# Antibody Fv variants against an anti-sigma factor antagonist

The target is an anti-sigma factor antagonist from Chloroflexota.

Target sequence: MEMKTRVVGDVHILEIAGRFDTNTVPPVAAWLEQVTAAPKARVLVNLAETTFVDSTALATLVQALKRCQQVQGDLCVCSLRRPVYMIFELTRLDKAFNIFVDEEHALQSLNS

Starting Fv, with VH and VL each numbered sequentially: VH: EVTLKESGPALVKPTQTLTLTCTFSGFSLTDRHFRAGWIRQPPGKALEWLANIYARDSKRYNPSLKNRLTISKDTSKNQVVLTMTNMDPVDTATYYCARLDNPFFDVWGQGTMVTVSS VL: DIQMTQSPSSLSASVGDRVTITCLASEDIEYYLAWYQQKPGKAPKLLIYAADFLQSGVPSRFSGSGSGTDYTLTISSLQPEDFATYYCQQSYKYPYTFGGGTKVEIK

Computed backbone of the complex, before any changes:
């Protein structure tokens, strides 16, 4: 698992490559806790290179979403490959997150 | 149950501006998941996407029509509004509003027929 | 813009027939494809989203399949209420684009 972070405007972007699961969650969770502490935290999780997610990874994202909402921000996900999209759909998390086809669509929503 | 209803004029003269309103029932435009669009269909022809609007007021327009279209929302009335300038007889169509759900149009209004003629 | 080529443009079929409609995208659309049903004088109704997920309330005789540029809607046993026009639509890139439609008529 590789993790890359950057900022575009006021949006904190996280890119996760490879497996996002119990074994790889700790550094992602730490970063998410850091960026969601700010008021009106806006986070984009780019899953374009993510090959797999498990229940621990999903719970980590849900917790980060809740923290964003508590400070009047938001967390969006984008670029879900088919296997990851199916996991979101099966768990009904496609109804909890704002999901975008790519980063450009997501940044448009978050920067408004 | 979520329902959408379009309203506006049935007849518009060439060069006039069309204003259409879409009223949502059973879903609030203040919802963080709110996304909606407008689609038109000329009689006997295929569907054409016009514009989308999102909860945080970001917008996307069909580039072939972008200088003629404005989409907005009025959260106090739970309405989406489409304005289209410089109407022409080729713009005669049924106009639909629809809700987006990741990014598929899952709920549609019944449509409103707009005829553009002298 | 992504062009959506739908075939056939029309077909005639009998109740009970298996019907297949195809949709070809000009580039890979990554399963971001929907199928809509439209009856005369009515609004479109979502049948299939994300290439092969059945929308709630849609009968199981409808199914979607495909990948990349090639997608298919199948009606396993045509019913009288299925005579309609069917549209595919991609939502992978703006502008969203629709296929030209397939009219399914009674034979």
């Amino acid at each position: 698992m590789e993790m890359k972070t950057r900022v575009v405007g006021d949006v904190h972007i996280l890119e996760i490559a490879g497996r996002f699961d119990t074994n790889t969650v700790p550094p992602v969770a730490a970063w998410l806790e850091q960026v969601t502490a700010a008021p009106k935290a806006r986070v984009l999780v780019n899953l374009a290179e993510t090959t797999f997610v498990d229940s621990t990874a999903l719970a980590t994202l849900v917790q980060a979403l809740k923290r964003c909402q508590q400070v009047q921000g938001d967390l969006c996900v984008c670029s879900l490959r088919r296997p990851v999209y199916m996991i979101f759909e099966l768990t009904r998390l496609d109804k909890a997150f704002n999901i975008f086809v790519d980063e450009e669509h997501a940044l448009q929503s978050l920067n408004s | 149950e979520v329902t959408l209803k379009e309203s506006g004029p049935a007849l518009v003269k060439p060069t006039q501006t069309l204003t259409l309103t879409c009223t949502f029932s059973g879903f609030s435009l203040t919802d963080r998941h709110f996304r909606a669009g407008w689609i038109r269909q000329p009689p006997g022809k295929a569907l054409e996407w016009l514009a989308n609007i999102y909860a945080r007021d970001s917008k996307r327009y069909n580039p072939s029509l972008k200088n003629r279209l404005t989409i907005s929302k009025d959260t106090s009335k739970n309405q989406v509004v489409l304005t289209m300038t410089n109407m022409d007889p080729v713009d005669t169509a049924t106009y639909y509003c629809a809700r987006l759900d990741n990014p598929f149009f899952d709920v549609w209004g019944q449509g409103t027929m707009v005829t553009v003629s002298s | 813009d992504i062009q959506m080529t739908q075939s056939p443009s029309s077909l005639s079929a009998s109740v009970g027939d298996r019907v297949t409609i195809t949709c070809l995208a000009s580039e890979d659309i990554e399963y971001y494809l929907a199928w809509y049903q439209q009856k005369p004088g009515k609004a479109p109704k979502l049948l299939i989203y994300a290439a092969d997920f059945l929308q709630s309330g849609v009968p199981s005789r409808f199914s979607g399949s495909g990948s990349g540029t090639d997608y298919t809607l199948t009606i396993s046993s045509l019913q009288p209420e299925d005579f309609a026009t069917y549209y595919c639509q991609q939502s992978y890139k703006y502008p969203y684009t629709f296929g030209g439609g397939t009219k399914v008529e009674i034979k």

The structures and effects on binding described here are a prediction model's plausible estimates, and none has been measured.

## CDR-H1 and the target backbone

Taken alone, the VH His33→Arg mutant is predicted to bind more tightly than the starting design, and it becomes the running best. The histidine hydrogen bonds to the backbone of target Lys95 and Ala96. Arginine keeps only the Lys95 bond but also lies against Lys95 and Asn98, while VH Arg56 loses a backbone bond to target Leu110. The gain probably comes from the longer side chain fitting along this stretch.

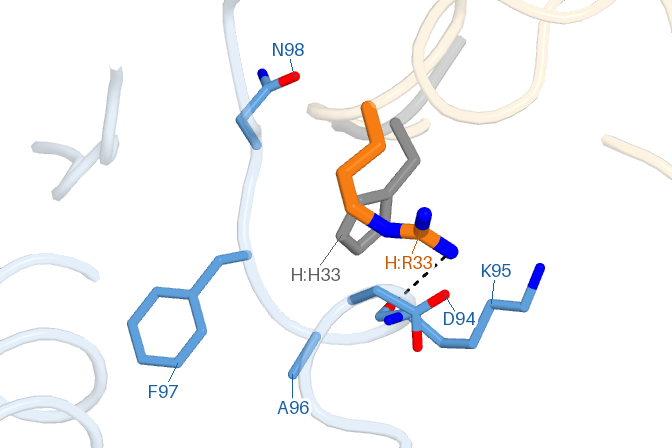
VH His33→Arg beside target Asp94 to Asn98, with the old side chain in gray, the new one in orange and target residues in blue. Throughout, dashed lines are the polar contacts of just the one model drawn; the discussion ignores those that don't recur across predictions.

The model suggests that VH Arg33→Tyr leaves affinity far lower than before. The complex can no longer be placed with confidence, so there are no new contacts to inspect. A rigid, uncharged ring presumably cannot follow the surface at target Lys95 and Asn98 as arginine does. Arg33 stays.

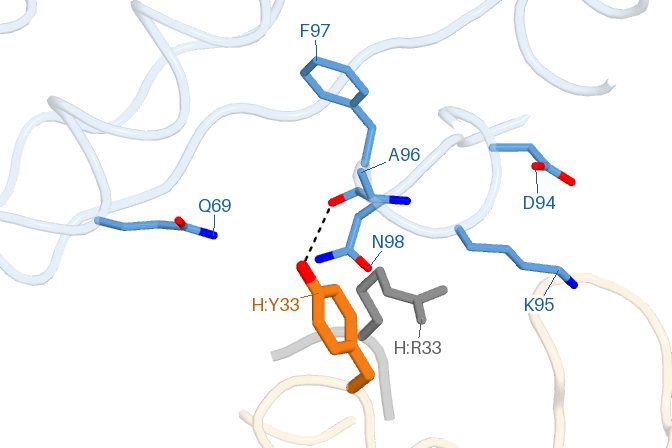
VH Arg33→Tyr, with target Gln69 and Asp94 to Asn98.

## VL and the target helix from Arg82 to Glu89

VL Tyr31→Glu, compared with the running best, is predicted to reduce affinity. This CDR-L1 tyrosine rests against target Arg82. Glutamate could in principle pair with that arginine, but it hardly reaches it and forms no salt bridge. The ring's packing seems to be worth more than a poorly placed opposite charge, and the tyrosine is kept.

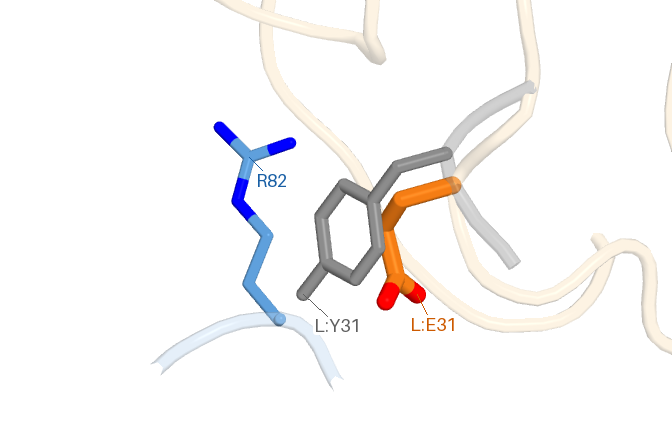
VL Tyr31→Glu beside target Arg82.

VL Phe53→Glu against the running best: much weaker predicted binding. From CDR-L2, the phenylalanine covers target Tyr85 and Glu89, whereas the mutant yields no reliable bound structure. The likely trouble is that it both removes an aromatic surface and brings a negative charge close to Glu89.

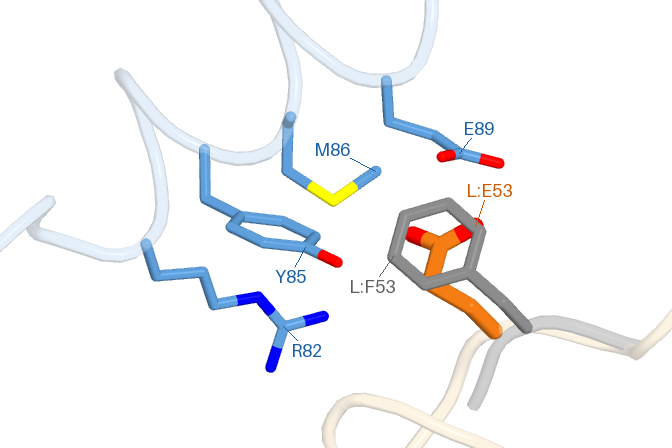
VL Phe53→Glu, with target Arg82, Tyr85, Met86 and Glu89.

Carrying VL Phe53→His, the binder is expected to attach much less firmly. Again the model settles on no convincing arrangement. Histidine is a ring and is usually neutral, so charge repulsion cannot account for both results. The patch at target Tyr85 and Glu89 appears to need a larger, less polar ring, and Phe53 remains.

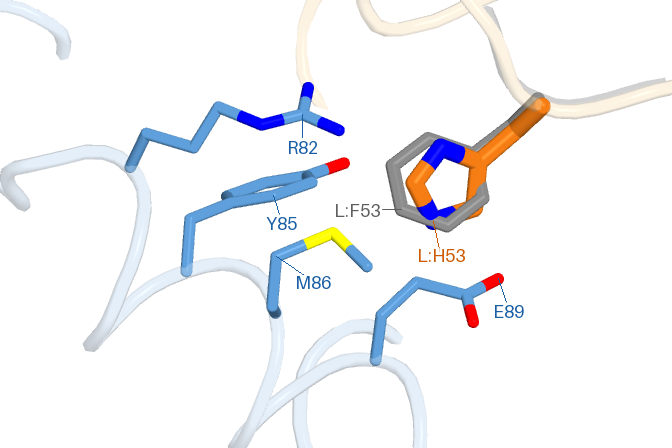
VL Phe53→His, with target Arg82, Tyr85, Met86 and Glu89.

## The VH loops and the target's C-terminal region

On its own, VH Ala55→Val is predicted to bind far more tightly than the running best, and it is carried forward with Arg33. Neither side chain at this CDR-H2 position makes a steady contact with the target. The new contacts are elsewhere: VH Arg32 packs against target Gln69, VH Arg56 against target Arg42, and VH Asn102 hydrogen bonds to the backbone of target Ile99. The β-branched valine may brace the surrounding loops, though the contacts do not show how the effect arises.

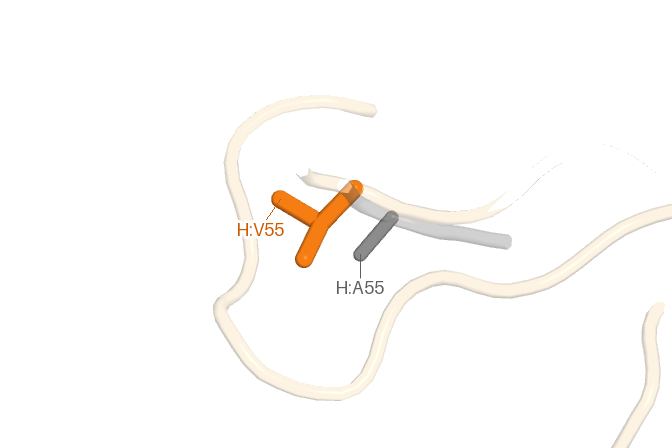
VH Ala55→Val, with no target residue close enough to be drawn.

According to the model, VH Pro103→Phe leaves affinity higher than before, so it too joins the running best. Proline in CDR-H3 only grazes target Ile99, while phenylalanine spreads over Ile99, Phe100 and Val101. Covering that hydrophobic loop is the simplest explanation. Backbone hydrogen bonds also appear from VH Arg56 to target Ser109 and Ser112, and from VL Tyr31 to target Leu80.

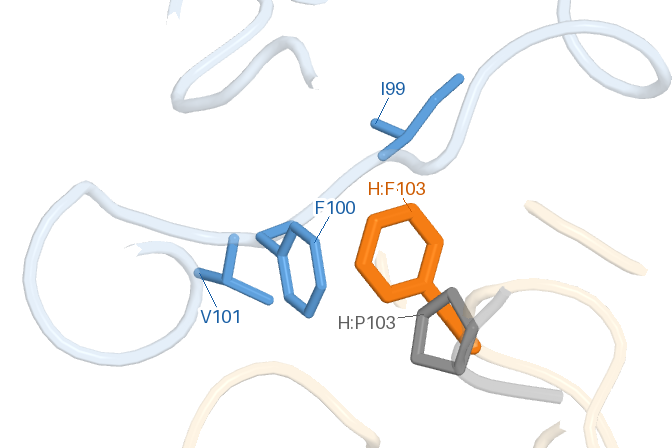
VH Pro103→Phe, with target Ile99, Phe100 and Val101.

VH Asp101→Leu is predicted to preserve the affinity of the running best. Leucine still lies against target Lys95 but gives up the aspartate's salt bridge to it. VL Tyr49 picks up a hydrogen bond to that lysine, and VH Arg33 loses some of its contacts with target Asp94 to Ala96. Either the salt bridge is worth little or the rearrangement makes up for it. With no gain, Asp101 stays.

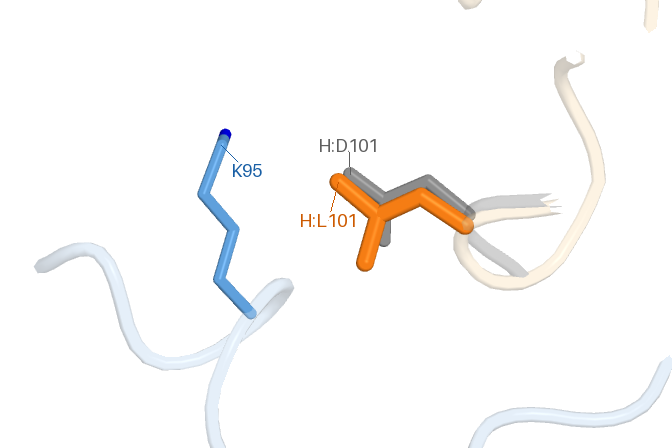
VH Asp101→Leu beside target Lys95.

VH Arg35→His against the running best: equivalent in the prediction, and not adopted. The CDR-H1 arginine hydrogen bonds to target Asn98 and the Ile99 backbone, and leans on Phe100. Histidine retains only the Asn98 bond, which may be enough. Elsewhere, VH Asn102 gains a backbone bond to target Phe97, VH Arg33 loses one to the same residue, and VH Arg56 loses those to target Ser109 and Ser112.

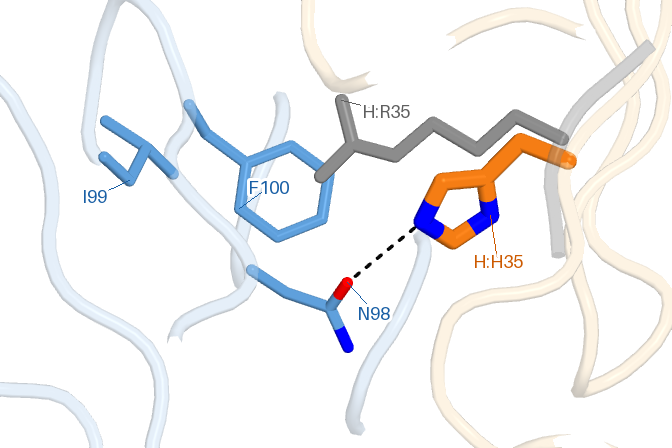
VH Arg35→His, with target Asn98, Ile99 and Phe100.

With VH Arg56→Asp, the binder is expected to hold the target less firmly. The arginine sits near the like charge of target Arg42, but it also packs against target Leu110 and bonds to the backbone of Ser109, Leu110 and Ser112. Aspartate engages only Ser109. VH Arg32 also comes away from target Gln69, and VH Arg35 from target Asn98 and Phe100. Relieving the repulsion apparently does not repay these combined losses, so Arg56 is kept.

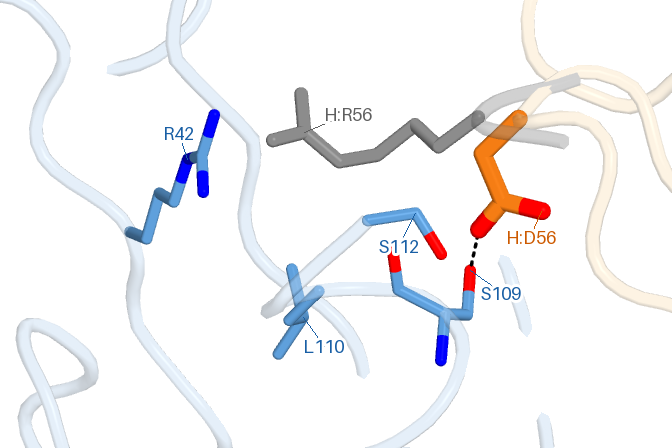
VH Arg56→Asp, with target Arg42, Ser109, Leu110 and Ser112.

## Tyrosines across the interface

Taken alone, the VL Tyr49→Asn mutant is modelled as binding about as tightly as the running best. This framework tyrosine both packs against target Glu89 and hydrogen bonds to it. Asparagine keeps the bond, and VH Phe103 gains contact with target Tyr85. The ring looks dispensable, but replacing it brings no advantage and the mutation is set aside.

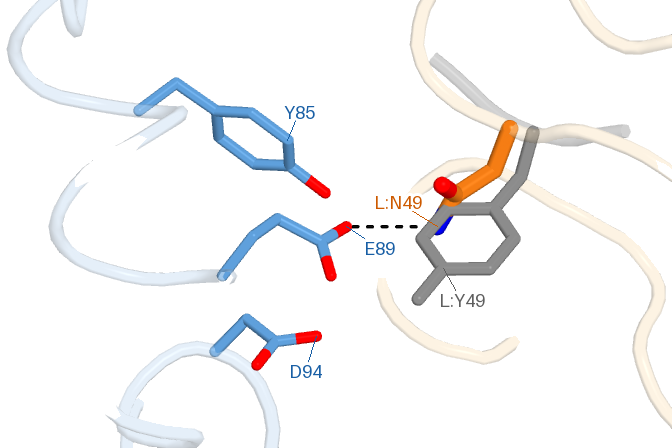
VL Tyr49→Asn, with target Tyr85, Glu89 and Asp94.

The model suggests that VL Tyr92→Val leaves affinity where it was. The CDR-L3 tyrosine sits against target Val101, which the shorter valine scarcely reaches. VL Tyr32 and VH Phe103 also cover Val101 in the running best, which may make this contact redundant. Tyr92 stays.

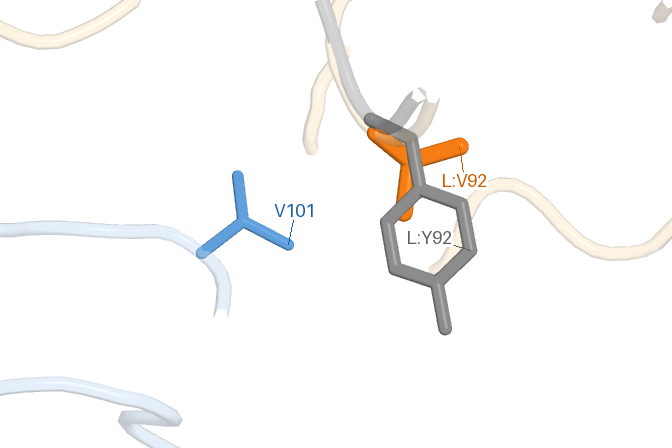
VL Tyr92→Val beside target Val101.

VH Tyr54→Thr, compared with the running best, is predicted to maintain affinity and is not taken forward. The CDR-H2 ring's contact with target Phe100 goes, and threonine merely brushes target Ser109. VH Ser58 now packs against that serine, while VL Tyr31 loses its contacts with target Leu80 and Tyr85. Phe100 has other partners in VH Arg35 and Phe103, so it can perhaps spare this one.

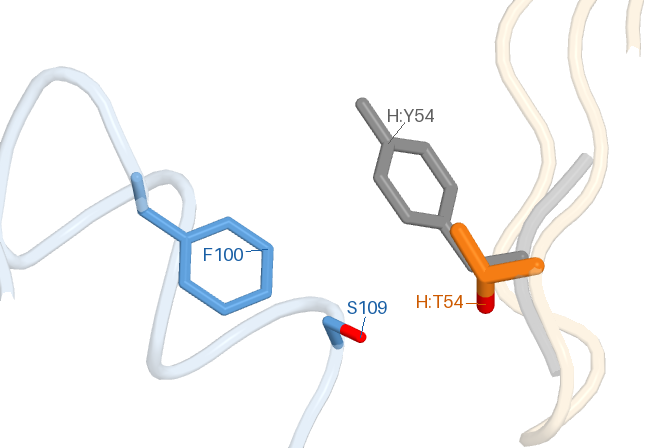
VH Tyr54→Thr, with target Phe100 and Ser109.

VL Tyr94→Phe against the running best: about equal in computed affinity, so the tyrosine remains. Either ring in this CDR-L3 position rests on target His105, suggesting that the hydroxyl adds little. VH Tyr54 switches from target Phe100 to His105, and VH Arg56 loses its backbone bond to target Ser109, with no evident net cost.

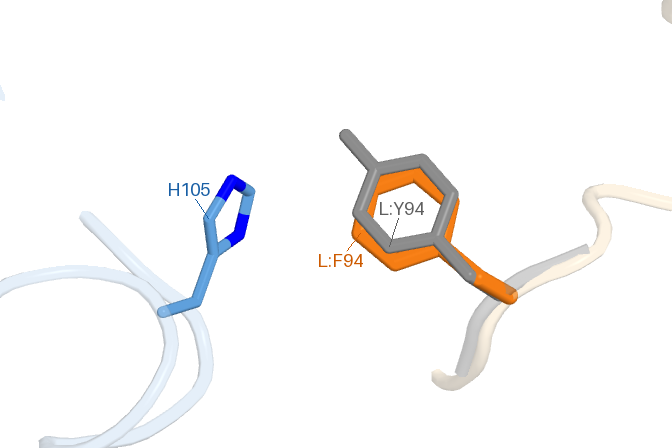
VL Tyr94→Phe beside target His105.

## Contacts from target Tyr85 to Val101

Carrying VH Arg33→Lys, the binder is expected to attach with equal firmness. In the current running best, Arg33 bonds to the backbone of target Asp94, Lys95 and Phe97, and lies along Lys95 to Asn98. Lysine reproduces all of this except the Ala96 packing, although VH Arg56 loses its bond to target Leu110. Together with the histidine and tyrosine results, this points to a need for a long, flexible, positive side chain that can reach backbone carbonyls at the end of a helix. Arg33 is retained.

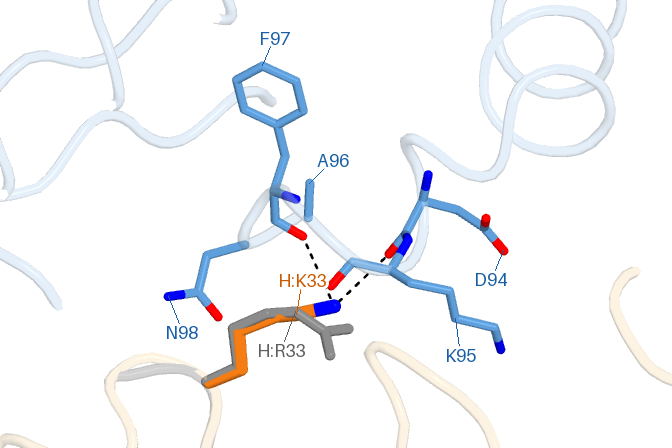
VH Arg33→Lys, with target Asp94 to Asn98.

By itself, VL Phe53→Tyr is predicted to bind as tightly as the running best, which keeps its phenylalanine. Both rings cover target Tyr85, Met86 and Glu89, though in the mutant VL Tyr49 no longer packs against Glu89. Tyrosine has the six-membered ring that glutamate and histidine lack, and that seems to be the feature that counts.

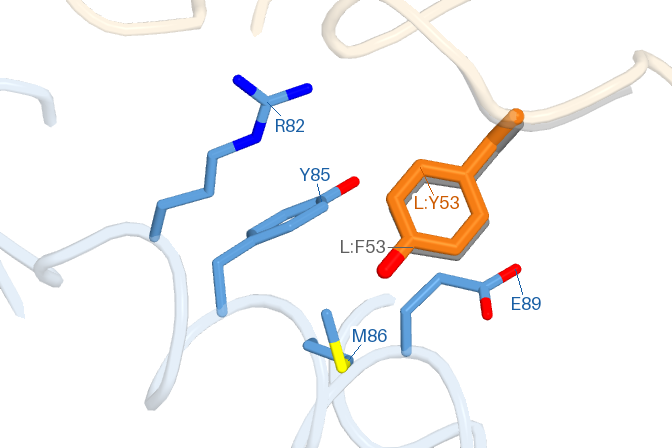
VL Phe53→Tyr, with target Arg82, Tyr85, Met86 and Glu89.

In the model, VH Arg35→Trp leaves affinity lower than before, so Arg35 stays. Tryptophan makes neither of the arginine's bonds to target Asn98 and Ile99, and only skims Phe100. The rest of CDR-H1 loosens too, with VH Arg32 leaving target Leu65 and Gln69 and VH Arg33 losing its bond to target Phe97. New contacts from VH Tyr54, VH Asn102 and VL Phe53 do not make up the difference. Since histidine is tolerated, the likely problem is the indole's bulk and its missing Asn98 bond.

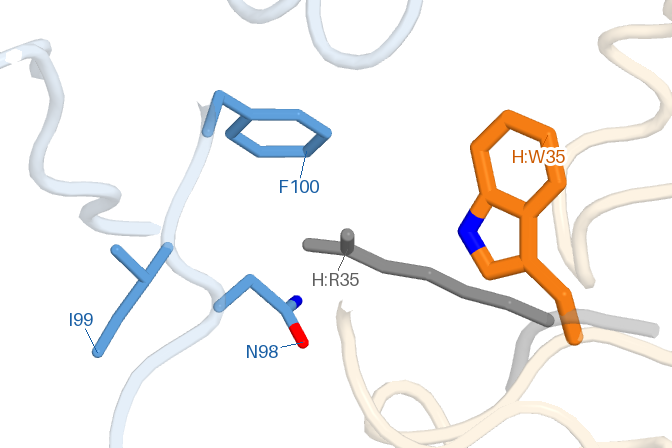
VH Arg35→Trp, with target Asn98, Ile99 and Phe100.

VH Phe103→His, compared with the running best, is predicted to preserve affinity. Histidine still covers target Ile99 and Phe100, and trades the Val101 contact for a hydrogen bond to the Ile99 backbone. VL Tyr31 loses its hold on target Leu80 and Tyr85. Either ring seems able to fill space that proline leaves open, and Phe103 is kept.

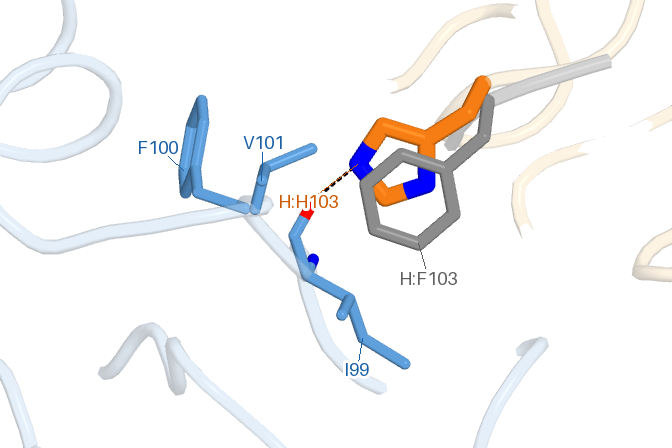
VH Phe103→His, with target Ile99, Phe100 and Val101.

## The whole interface

The best design overall carries VH His33→Arg, Ala55→Val and Pro103→Phe, with VL unchanged. Its interface is modelled with confidence, and it is predicted to bind far more tightly than the starting design.

Its sequence: VH: EVTLKESGPALVKPTQTLTLTCTFSGFSLTDRRFRAGWIRQPPGKALEWLANIYVRDSKRYNPSLKNRLTISKDTSKNQVVLTMTNMDPVDTATYYCARLDNFFFDVWGQGTMVTVSS VL: DIQMTQSPSSLSASVGDRVTITCLASEDIEYYLAWYQQKPGKAPKLLIYAADFLQSGVPSRFSGSGSGTDYTLTISSLQPEDFATYYCQQSYKYPYTFGGGTKVEIK

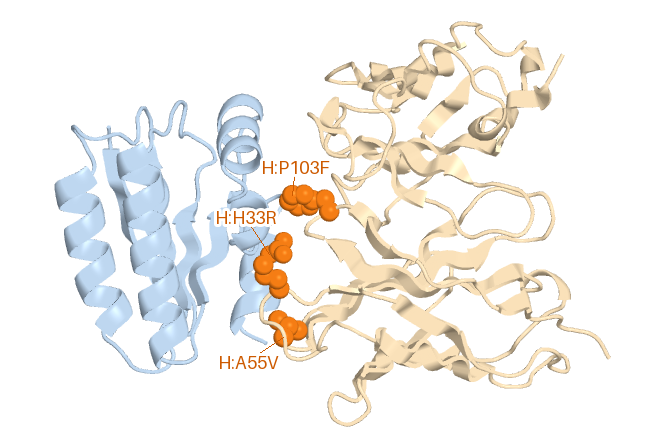
The whole final complex, with the target in pale blue, the binder in pale orange and the side chains that differ from the start as orange spheres.

The predictions favor a binder that follows the target from Asp94 to Val101, bonding to its backbone and covering its hydrophobic side chains. That calls for arginine or lysine at VH 33, arginine or histidine at VH 35 to bond with target Asn98, and a ring such as phenylalanine or histidine at VH 103. In CDR-H2 they strongly prefer valine to alanine at VH 55, despite its lack of steady target contact, and arginine to aspartate at VH 56, facing the target's C-terminus. Against the target helix from Arg82 to Glu89, they favor phenylalanine or tyrosine at VL 53 and tyrosine at VL 31.

VH 54 and 101 and VL 49, 92 and 94 each tolerate the single replacement tried, though these mutations have not been combined. The choices the predictions advise against are histidine and especially tyrosine at VH 33, tryptophan at VH 35, proline at VH 103, and glutamate or histidine at VL 53. They also disfavor glutamate at VL 31 and aspartate at VH 56, even though a target arginine lies near each.